Biochemist: How does a nanobody grip a surface where acidic side chains sit among hydrophobic ones and backbone groups need hydrogen-bond partners? The target is CsgH, a curli-like amyloid fiber formation chaperone from Oxalobacteraceae.

Target: MMAADANLQVWLDTQANMGQTLLVPYVKTVTDRQINFRLDVIQRGSGGTSRISQQGLVKAMAKAPTSLGRVALGVQGNSECSIELELKENGAELGVYHFDCPR

Starting nanobody: QVQLQESGGGLVQAGGSLRLSCAASGTTFRPPLMGWYRQAPGKEREFVATINKLGFERYADSVKGRFTISRDNAKNTVYLQMNSLKPEDTAVYYCAVIRSGRGVFSGNPDYWGQGTQVTVSS

Computed backbone of the complex, before any changes:
Amino acid sequence: MMAADANLQVWLDTQANMGQTLLVPYVKTVTDRQINFRLDVIQRGSGGTSRISQQGLVKAMAKAPTSLGRVALGVQGNSECSIELELKENGAELGVYHFDCPR
Amino acid sequence: QVQLQESGGGLVQAGGSLRLSCAASGTTFRPPLMGWYRQAPGKEREFVATINKLGFERYADSVKGRFTISRDNAKNTVYLQMNSLKPEDTAVYYCAVIRSGRGVFSGNPDYWGQGTQVTVSS
């Protein structure tokens, strides 16, 4: 079995829209695969900590970008934020990816 | 640019403990994910532990229950408390900053320290 990161490209697409930021993670694989994902967005500010979680199963066609859910994030000044994406295939861990939140 | 300085390595007998420290400095600051990796002779660097700026920890299975990562955000310093050390923990330990989009397990962080040797004798 090849190392999980060696066969995956993972990135985060962001778009600002009217006081919100839309976060859409993508994966591109070398071969056709079915991938379970979990996306966690955690924000901490003066009002406390919040967590947004999405999960699902996608069929990633070889060499084609496949979206892994989406999250709309409200603009918060002075808040701290982290984004984690966990990918699995048939129960086996493919990788955990960390993204900076857009500012 | 981030500069990383490790300290705390050394020689210890099996079953002993060491605490590693890593101070981070640079012009763009508050790295979201910091961690430790290690490289034994003749092997590739491997993930040991990470901690994000919110304090959430992740560990390699081989060190769970024995190692504890912690972070002082005011000092931009990460620590690795290593207990119940075994000879197989012998390695150069590297502090790292993991930037956006990198896989945590790949052993390919964006910034590395110089490394500190940990040697566990039997």
């Amino acid at each position: 079995m090849m190392a999980a990161d060696a066969n995956l490209q993972v990135w985060l697409d962001t778009q600002a829209n009217m006081g919100q930021t839309l976060l859409v993670p993508y994966v591109k694989t070398v071969t056709d695969r079915q991938i379970n994902f979990r996306l966690d967005v955690i924000q901490r500010g003066s009002g406390g900590t919040s967590r947004i979680s999405q999960q699902g199963l996608v069929k990633a066609m070889a060499k084609a970008p496949t979206s892994l859910g989406r999250v709309a994030l409200g603009v918060q000044g002075n808040s701290e934020c982290s984004i984690e994406l966990e990918l699995k295939e048939n129960g086996a861990e493919l990788g955990v990816y960390h993204f900076d939140c857009p500012r | 640019q981030v500069q990383l300085q490790e300290s705390g390595g050394g020689l210890v007998q099996a079953g002993g403990s060491l605490r590693l420290s890593c101070a981070a400095s640079g012009t763009t600051f508050r790295p979201p994910l910091m961690g430790w990796y290690r490289q034994a002779p003749g092997k590739e660097r491997e993930f040991v532990a990470t901690i994000n700026k919110l304090g959430f920890e992740r560990y390699a299975d081989s060190v769970k229950g024995r190692f504890t990562i912690s972070r002082d955000n005011a000092k931009n310093t990460v620590y690795l408390q290593m207990n119940s050390l075994k000879p197989e923990d012998t390695a150069v330990y590297y502090c790292a900053v993991i930037r956006s989009g990198r896989g945590v397990f790949s052993g390919n962080p964006d910034y590395w320290g110089q490394g500190t040797q940990v040697t566990v004798s039997s």

Structural biologist: Structures and binding effects here are all computed, not measured. Numbering is sequential along each chain, not by an antibody scheme. Replacements are always in the nanobody, and the residues they touch are the target's. Our baseline is the best design so far.

Biochemist: Take R to L at position 102 with S to Y at position 106, in CDR3. R102 grazes V96, Y97 and H98; S106 hydrogen-bonds to D5 through backbone. Can this mutant out-bind the baseline?

Structural biologist: No, it is predicted to fall short. Its pose is uncertain, and either replacement could be responsible.

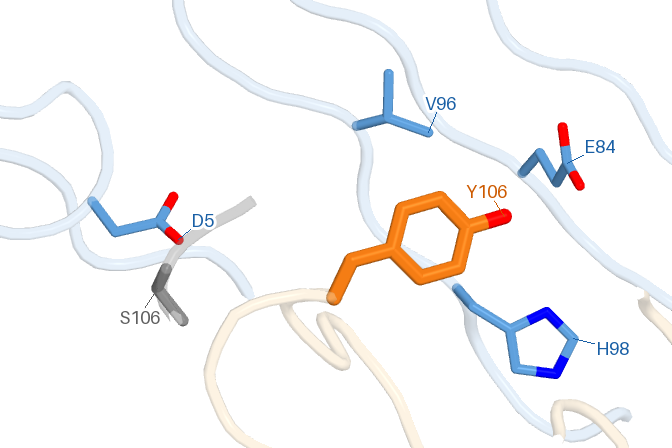
S to Y at position 106, overlaid on the earlier pose near target D5, E84, V96 and H98, with the old side chain gray, the new orange and the target blue. In every panel, a dashed line is a polar contact in that particular model; the discussion ignores those that don't recur across predictions.

Biochemist: In CDR2, L54 rests against I42, R44, E80 and S82, with a backbone hydrogen bond to R44. Is L to P at position 54 a gain-of-affinity replacement?

Structural biologist: No, predicted affinity is about unchanged. Without a reliable pose, I can't say how proline is accommodated.

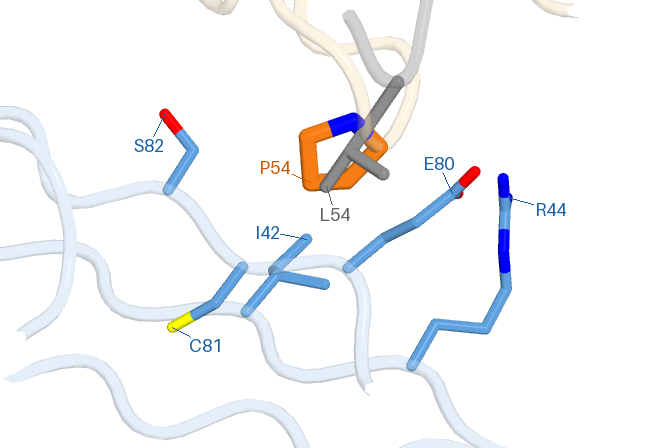
L to P at position 54, beside target I42, R44, E80 and S82.

Biochemist: What about L to Q at position 54 with K to N at position 53, where lysine brushes E80 and C81? Stronger or weaker?

Structural biologist: Weaker, by prediction, and not confidently placed. Polar glutamine may suit the patch around I42 poorly, but its effect isn't isolated.

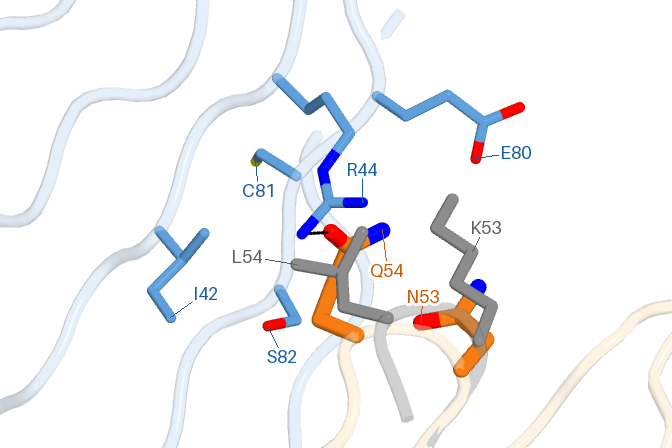
L to Q at position 54 and K to N at position 53, near target I42, R44, E80 and C81.

Biochemist: In CDR3, S100 lies against F99 and D100, hydrogen-bonding to the latter's backbone, while G101 pairs backbones with H98. Can S to D at position 100 plus G to F at position 101 beat the baseline?

Structural biologist: No, the computed binding is poorer and the pose unresolved. Aspartate might repel the target's D100, or phenylalanine might crowd the backbone pairing.

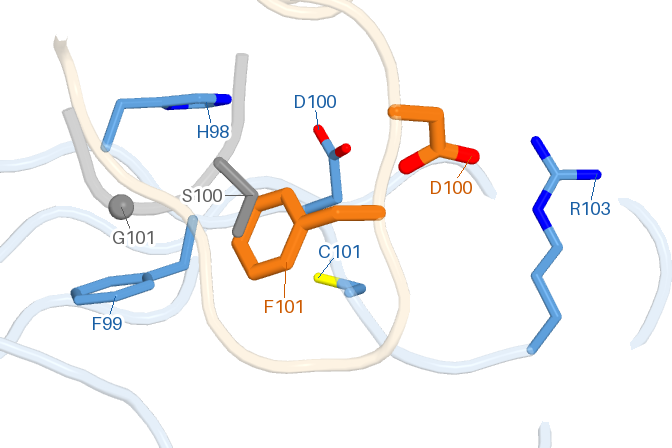
G to F at position 101 and S to D at position 100, overlaid on the earlier pose near target H98, F99 and D100.

Biochemist: Does K to I at position 53 alone raise affinity, given lysine's slight contact with E80 and C81?

Structural biologist: Yes, predicted affinity improves, making this the baseline. I53 packs against E80, perhaps because a compact hydrophobic group settles against glutamate's methylenes better than flexible lysine does.

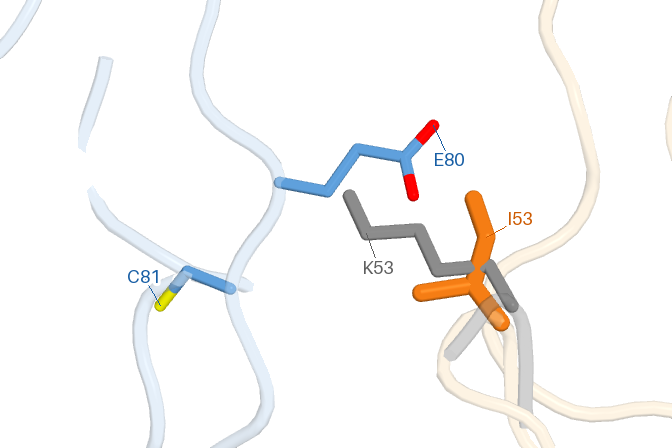
K to I at position 53, beside target E80 and C81.

Biochemist: R30 in CDR1 forms a salt bridge with E80. Is R to P at position 30 stronger or weaker?

Structural biologist: Neither, it is modelled about on par, so R30 stays. Proline makes no lasting contact, suggesting the bridge contributes little.

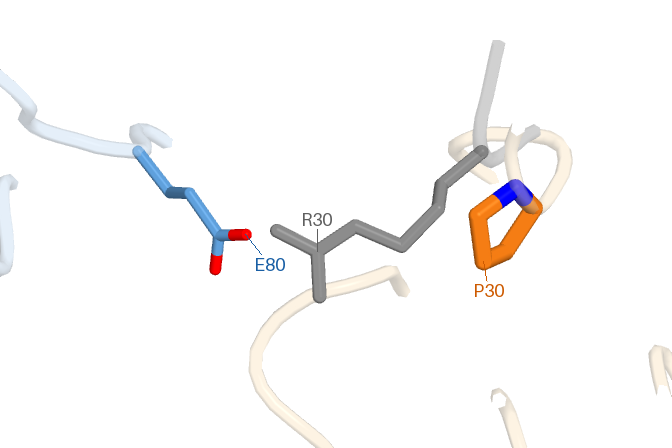
R to P at position 30, near target E80.

Biochemist: N52 hydrogen-bonds to S82 and E84, and G103 skims V96 and Y97. Can N to R at position 52 with G to I at position 103 bind better?

Structural biologist: No, it is expected to trail the baseline. No dependable pose emerges; arginine may be too long to reproduce asparagine's bonds.

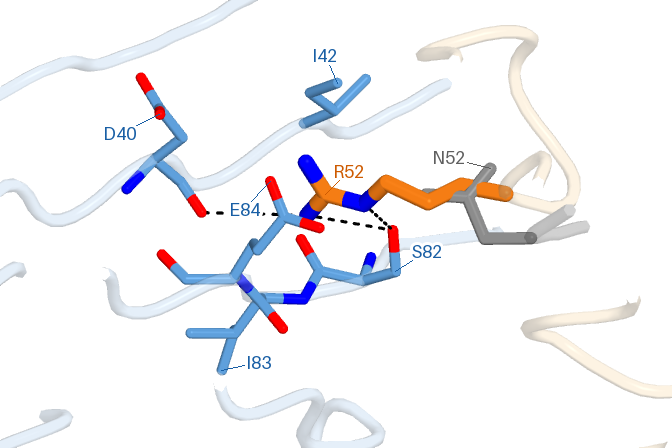
N to R at position 52, near target I42, S82 and E84.

Biochemist: At those same sites, do N to T at position 52 and G to A at position 103 gain affinity?

Structural biologist: No, they reduce predicted affinity, again with an uncertain pose. Both mutants remove N52, hinting that its hydrogen bonds matter, although both also alter G103.

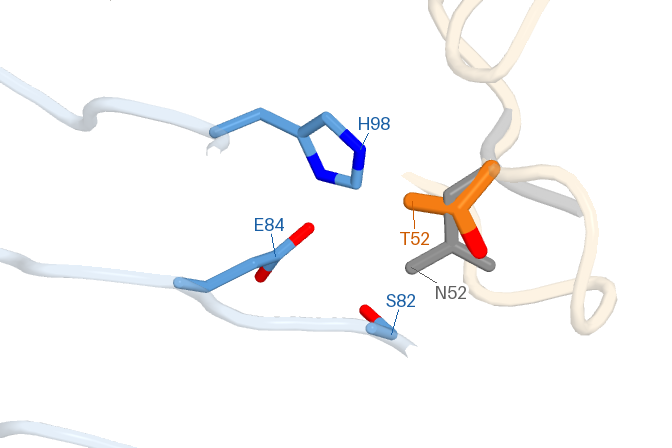
N to T at position 52, near target S82, E84 and H98.

Biochemist: Consider I to T at position 53 with L to Y at position 54. I53 contacts E80, and L54 spans I42, R44 and E80 through S82. Stronger or weaker?

Structural biologist: Far weaker in the prediction, with no trustworthy pose. Threonine may give up isoleucine's packing, and tyrosine may be too bulky.

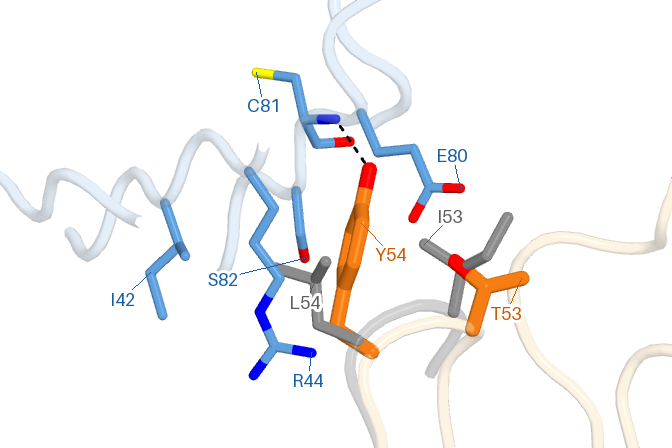
L to Y at position 54 and I to T at position 53, near target I42, R44, E80 and S82.

Biochemist: P32 leans on H98, while S106 now only brushes A3 and A4. Can P to G at position 32 with S to D at position 106 out-bind the baseline?

Structural biologist: Yes, it is predicted to, and both carry forward. G32 merely grazes H98 and D100, and D106 grazes A4. The nanobody's R102 gains a backbone pairing with H98, while F105 leaves E93. The loops may settle differently, but I can't credit either replacement alone.

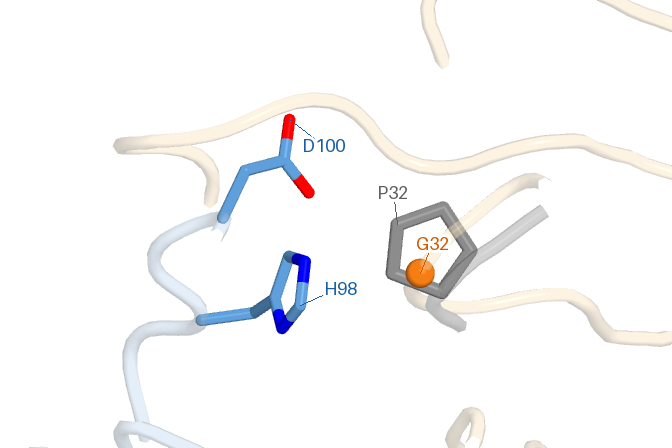
P to G at position 32, near target H98 and D100.

Biochemist: With glycine hardly reaching H98 and D100, does G to K at position 32 add affinity?

Structural biologist: No, computed affinity is much the same, so G32 stays. Lysine forms a salt bridge with E80, and F105 regains E93. The cost of desolvating the charges may cancel their attraction.

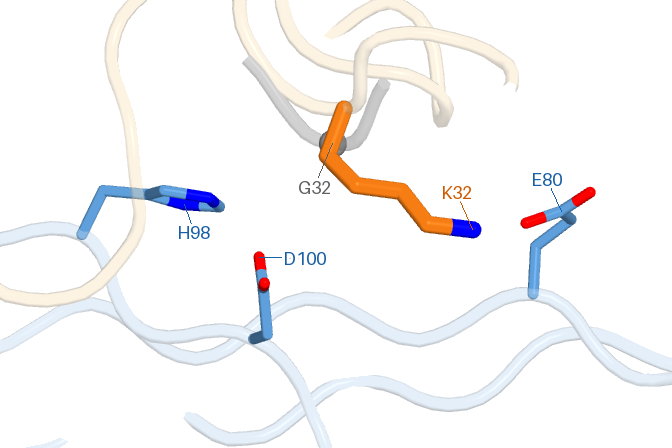
G to K at position 32, near target E80, H98 and D100.

Biochemist: R58 forms a salt bridge with E84 and touches V96, but sits near the like-charged R38 of the target. G103 skims V96 and Y97. How do R to Y at position 58 and G to N at position 103 compare?

Structural biologist: Stronger, as modelled, giving a new baseline. Y58 hydrogen-bonds to E84, and N103 packs against Y97. The nanobody's N52 also bonds to E84, and its F29 meets the target's R103. Relieved repulsion and added packing could each contribute.

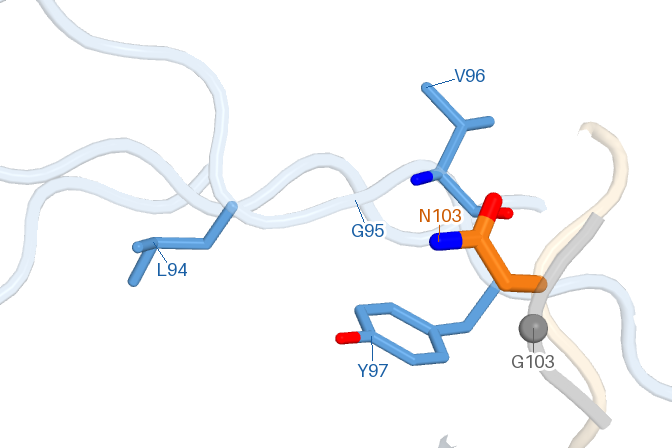
G to N at position 103, beside target L94, G95, V96 and Y97.

Biochemist: F105 rests on V96. Can F to I at position 105 outdo the baseline?

Structural biologist: No, it ties in the prediction and isn't kept. Isoleucine finds no stable contact, and S100 loses its packing against the target's D100. The aromatic ring seems dispensable.

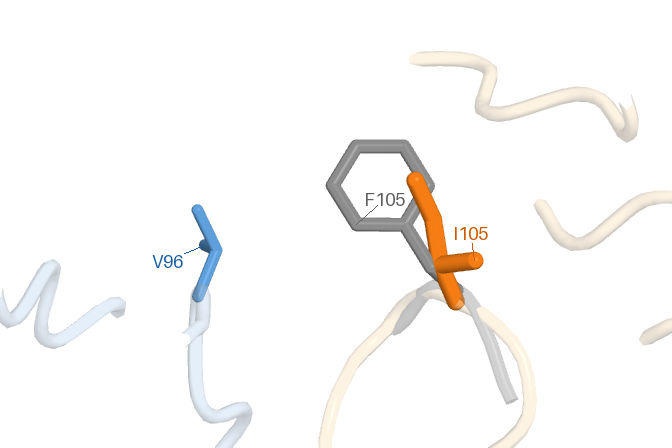
F to I at position 105, near target V96.

Biochemist: D106 only just reaches A4. Is D to M at position 106 a gain?

Structural biologist: No, it lowers expected affinity. Methionine packs against M2 and A4, so the contacts don't explain the loss.

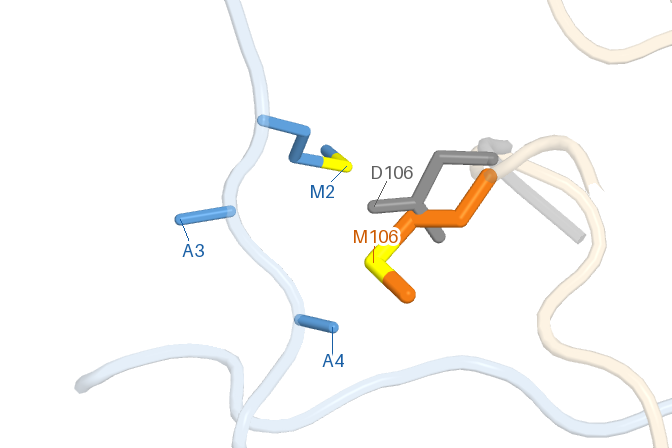
D to M at position 106, near target M2, A3 and A4.

Biochemist: Take L to D at position 54 with R to N at position 102. L54 still covers I42, R44, E80 and S82, and R102 pairs backbones with H98. Stronger or weaker?

Structural biologist: Much weaker, computationally, with no clear pose. Aspartate would put negative charge near E80 and remove hydrophobic packing, though N102 may share the blame.

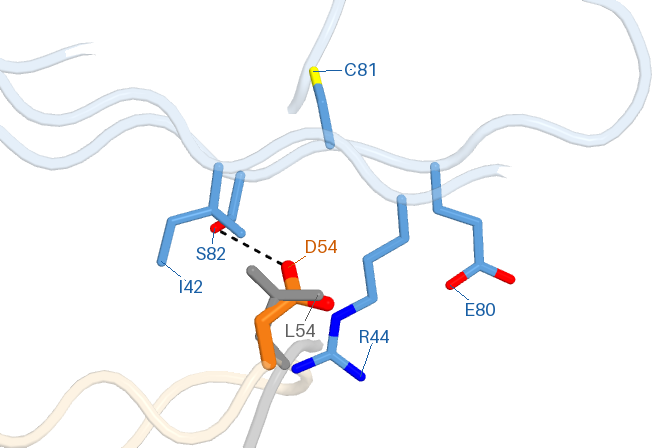
L to D at position 54, near target I42, R44, E80 and S82.

Biochemist: Back at the phenylalanine resting on V96, can F to L at position 105 out-bind the baseline?

Structural biologist: Yes, the prediction favors it, and it becomes the baseline. L105 packs against G95, N103 bonds to the L94 backbone, L54 reaches C81, and Y58 trades its E84 bond for packing on V96. I53 loses E80, and F29 loses the target's R103. Since isoleucine only tied, leucine's shape probably matters more than its smaller size.

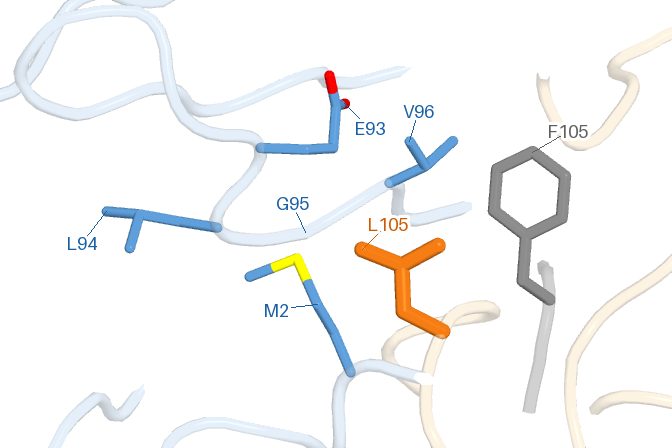
F to L at position 105, near target E93, L94, G95 and V96.

Biochemist: S100 still contacts F99 and D100, bonding to the latter's backbone. Does S to G at position 100 improve affinity?

Structural biologist: No, predicted affinity drops. Glycine only brushes H98, and D106 loses its packing on A4. Serine's hydroxyl probably helps anchor the loop.

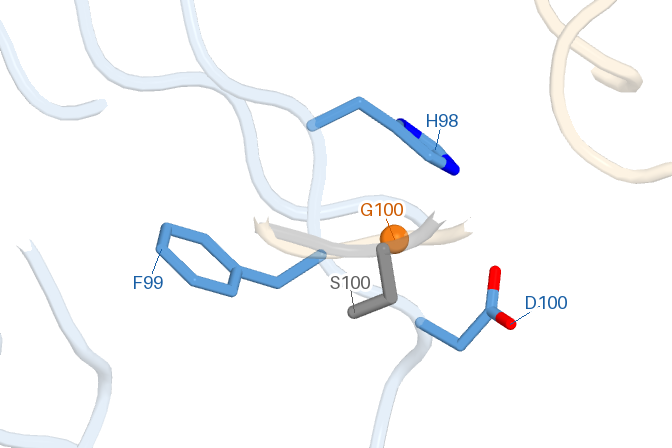
S to G at position 100, near target H98, F99 and D100.

Biochemist: Which design is best overall?

Structural biologist: The one carrying G32, I53, Y58, N103, L105 and D106. It is predicted to bind far better than the start, with moderate confidence in its interface.

Final nanobody: QVQLQESGGGLVQAGGSLRLSCAASGTTFRPGLMGWYRQAPGKEREFVATINILGFEYYADSVKGRFTISRDNAKNTVYLQMNSLKPEDTAVYYCAVIRSGRNVLDGNPDYWGQGTQVTVSS

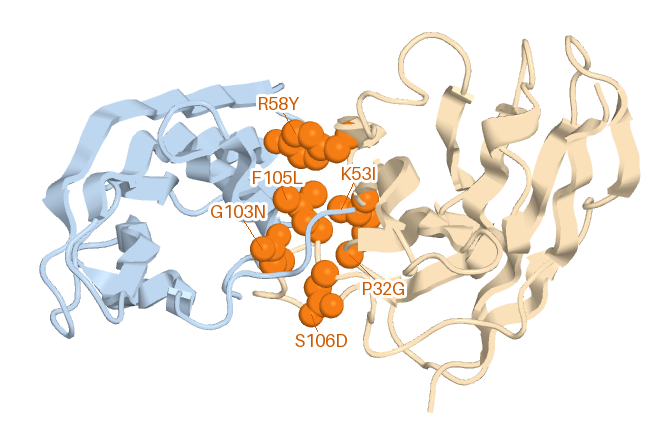
The final complex, with the target pale blue, the nanobody pale orange and side chains that differ from the start as orange spheres.

Biochemist: So what does this target want?

Structural biologist: The predictions favor a CDR3 running along the target's strand, with G101 and V104 pairing backbones with H98 and V96. Small, polar S100 bonds to the target's D100 backbone, N103 bonds to the backbones of L94 and V96, and leucine at 105 covers G95. In CDR2, they favor N52 bonding to S82 and E84, hydrophobic isoleucine at 53, leucine at 54 against the I42 patch, and uncharged tyrosine at 58 over V96.

They argue against glycine at 100 and methionine at 106. Polar or aromatic residues at 54, and replacing N52, G101 or R102, also look unfavorable, though only paired replacements support that. Salt bridges from CDR1 to E80 bring no clear predicted benefit.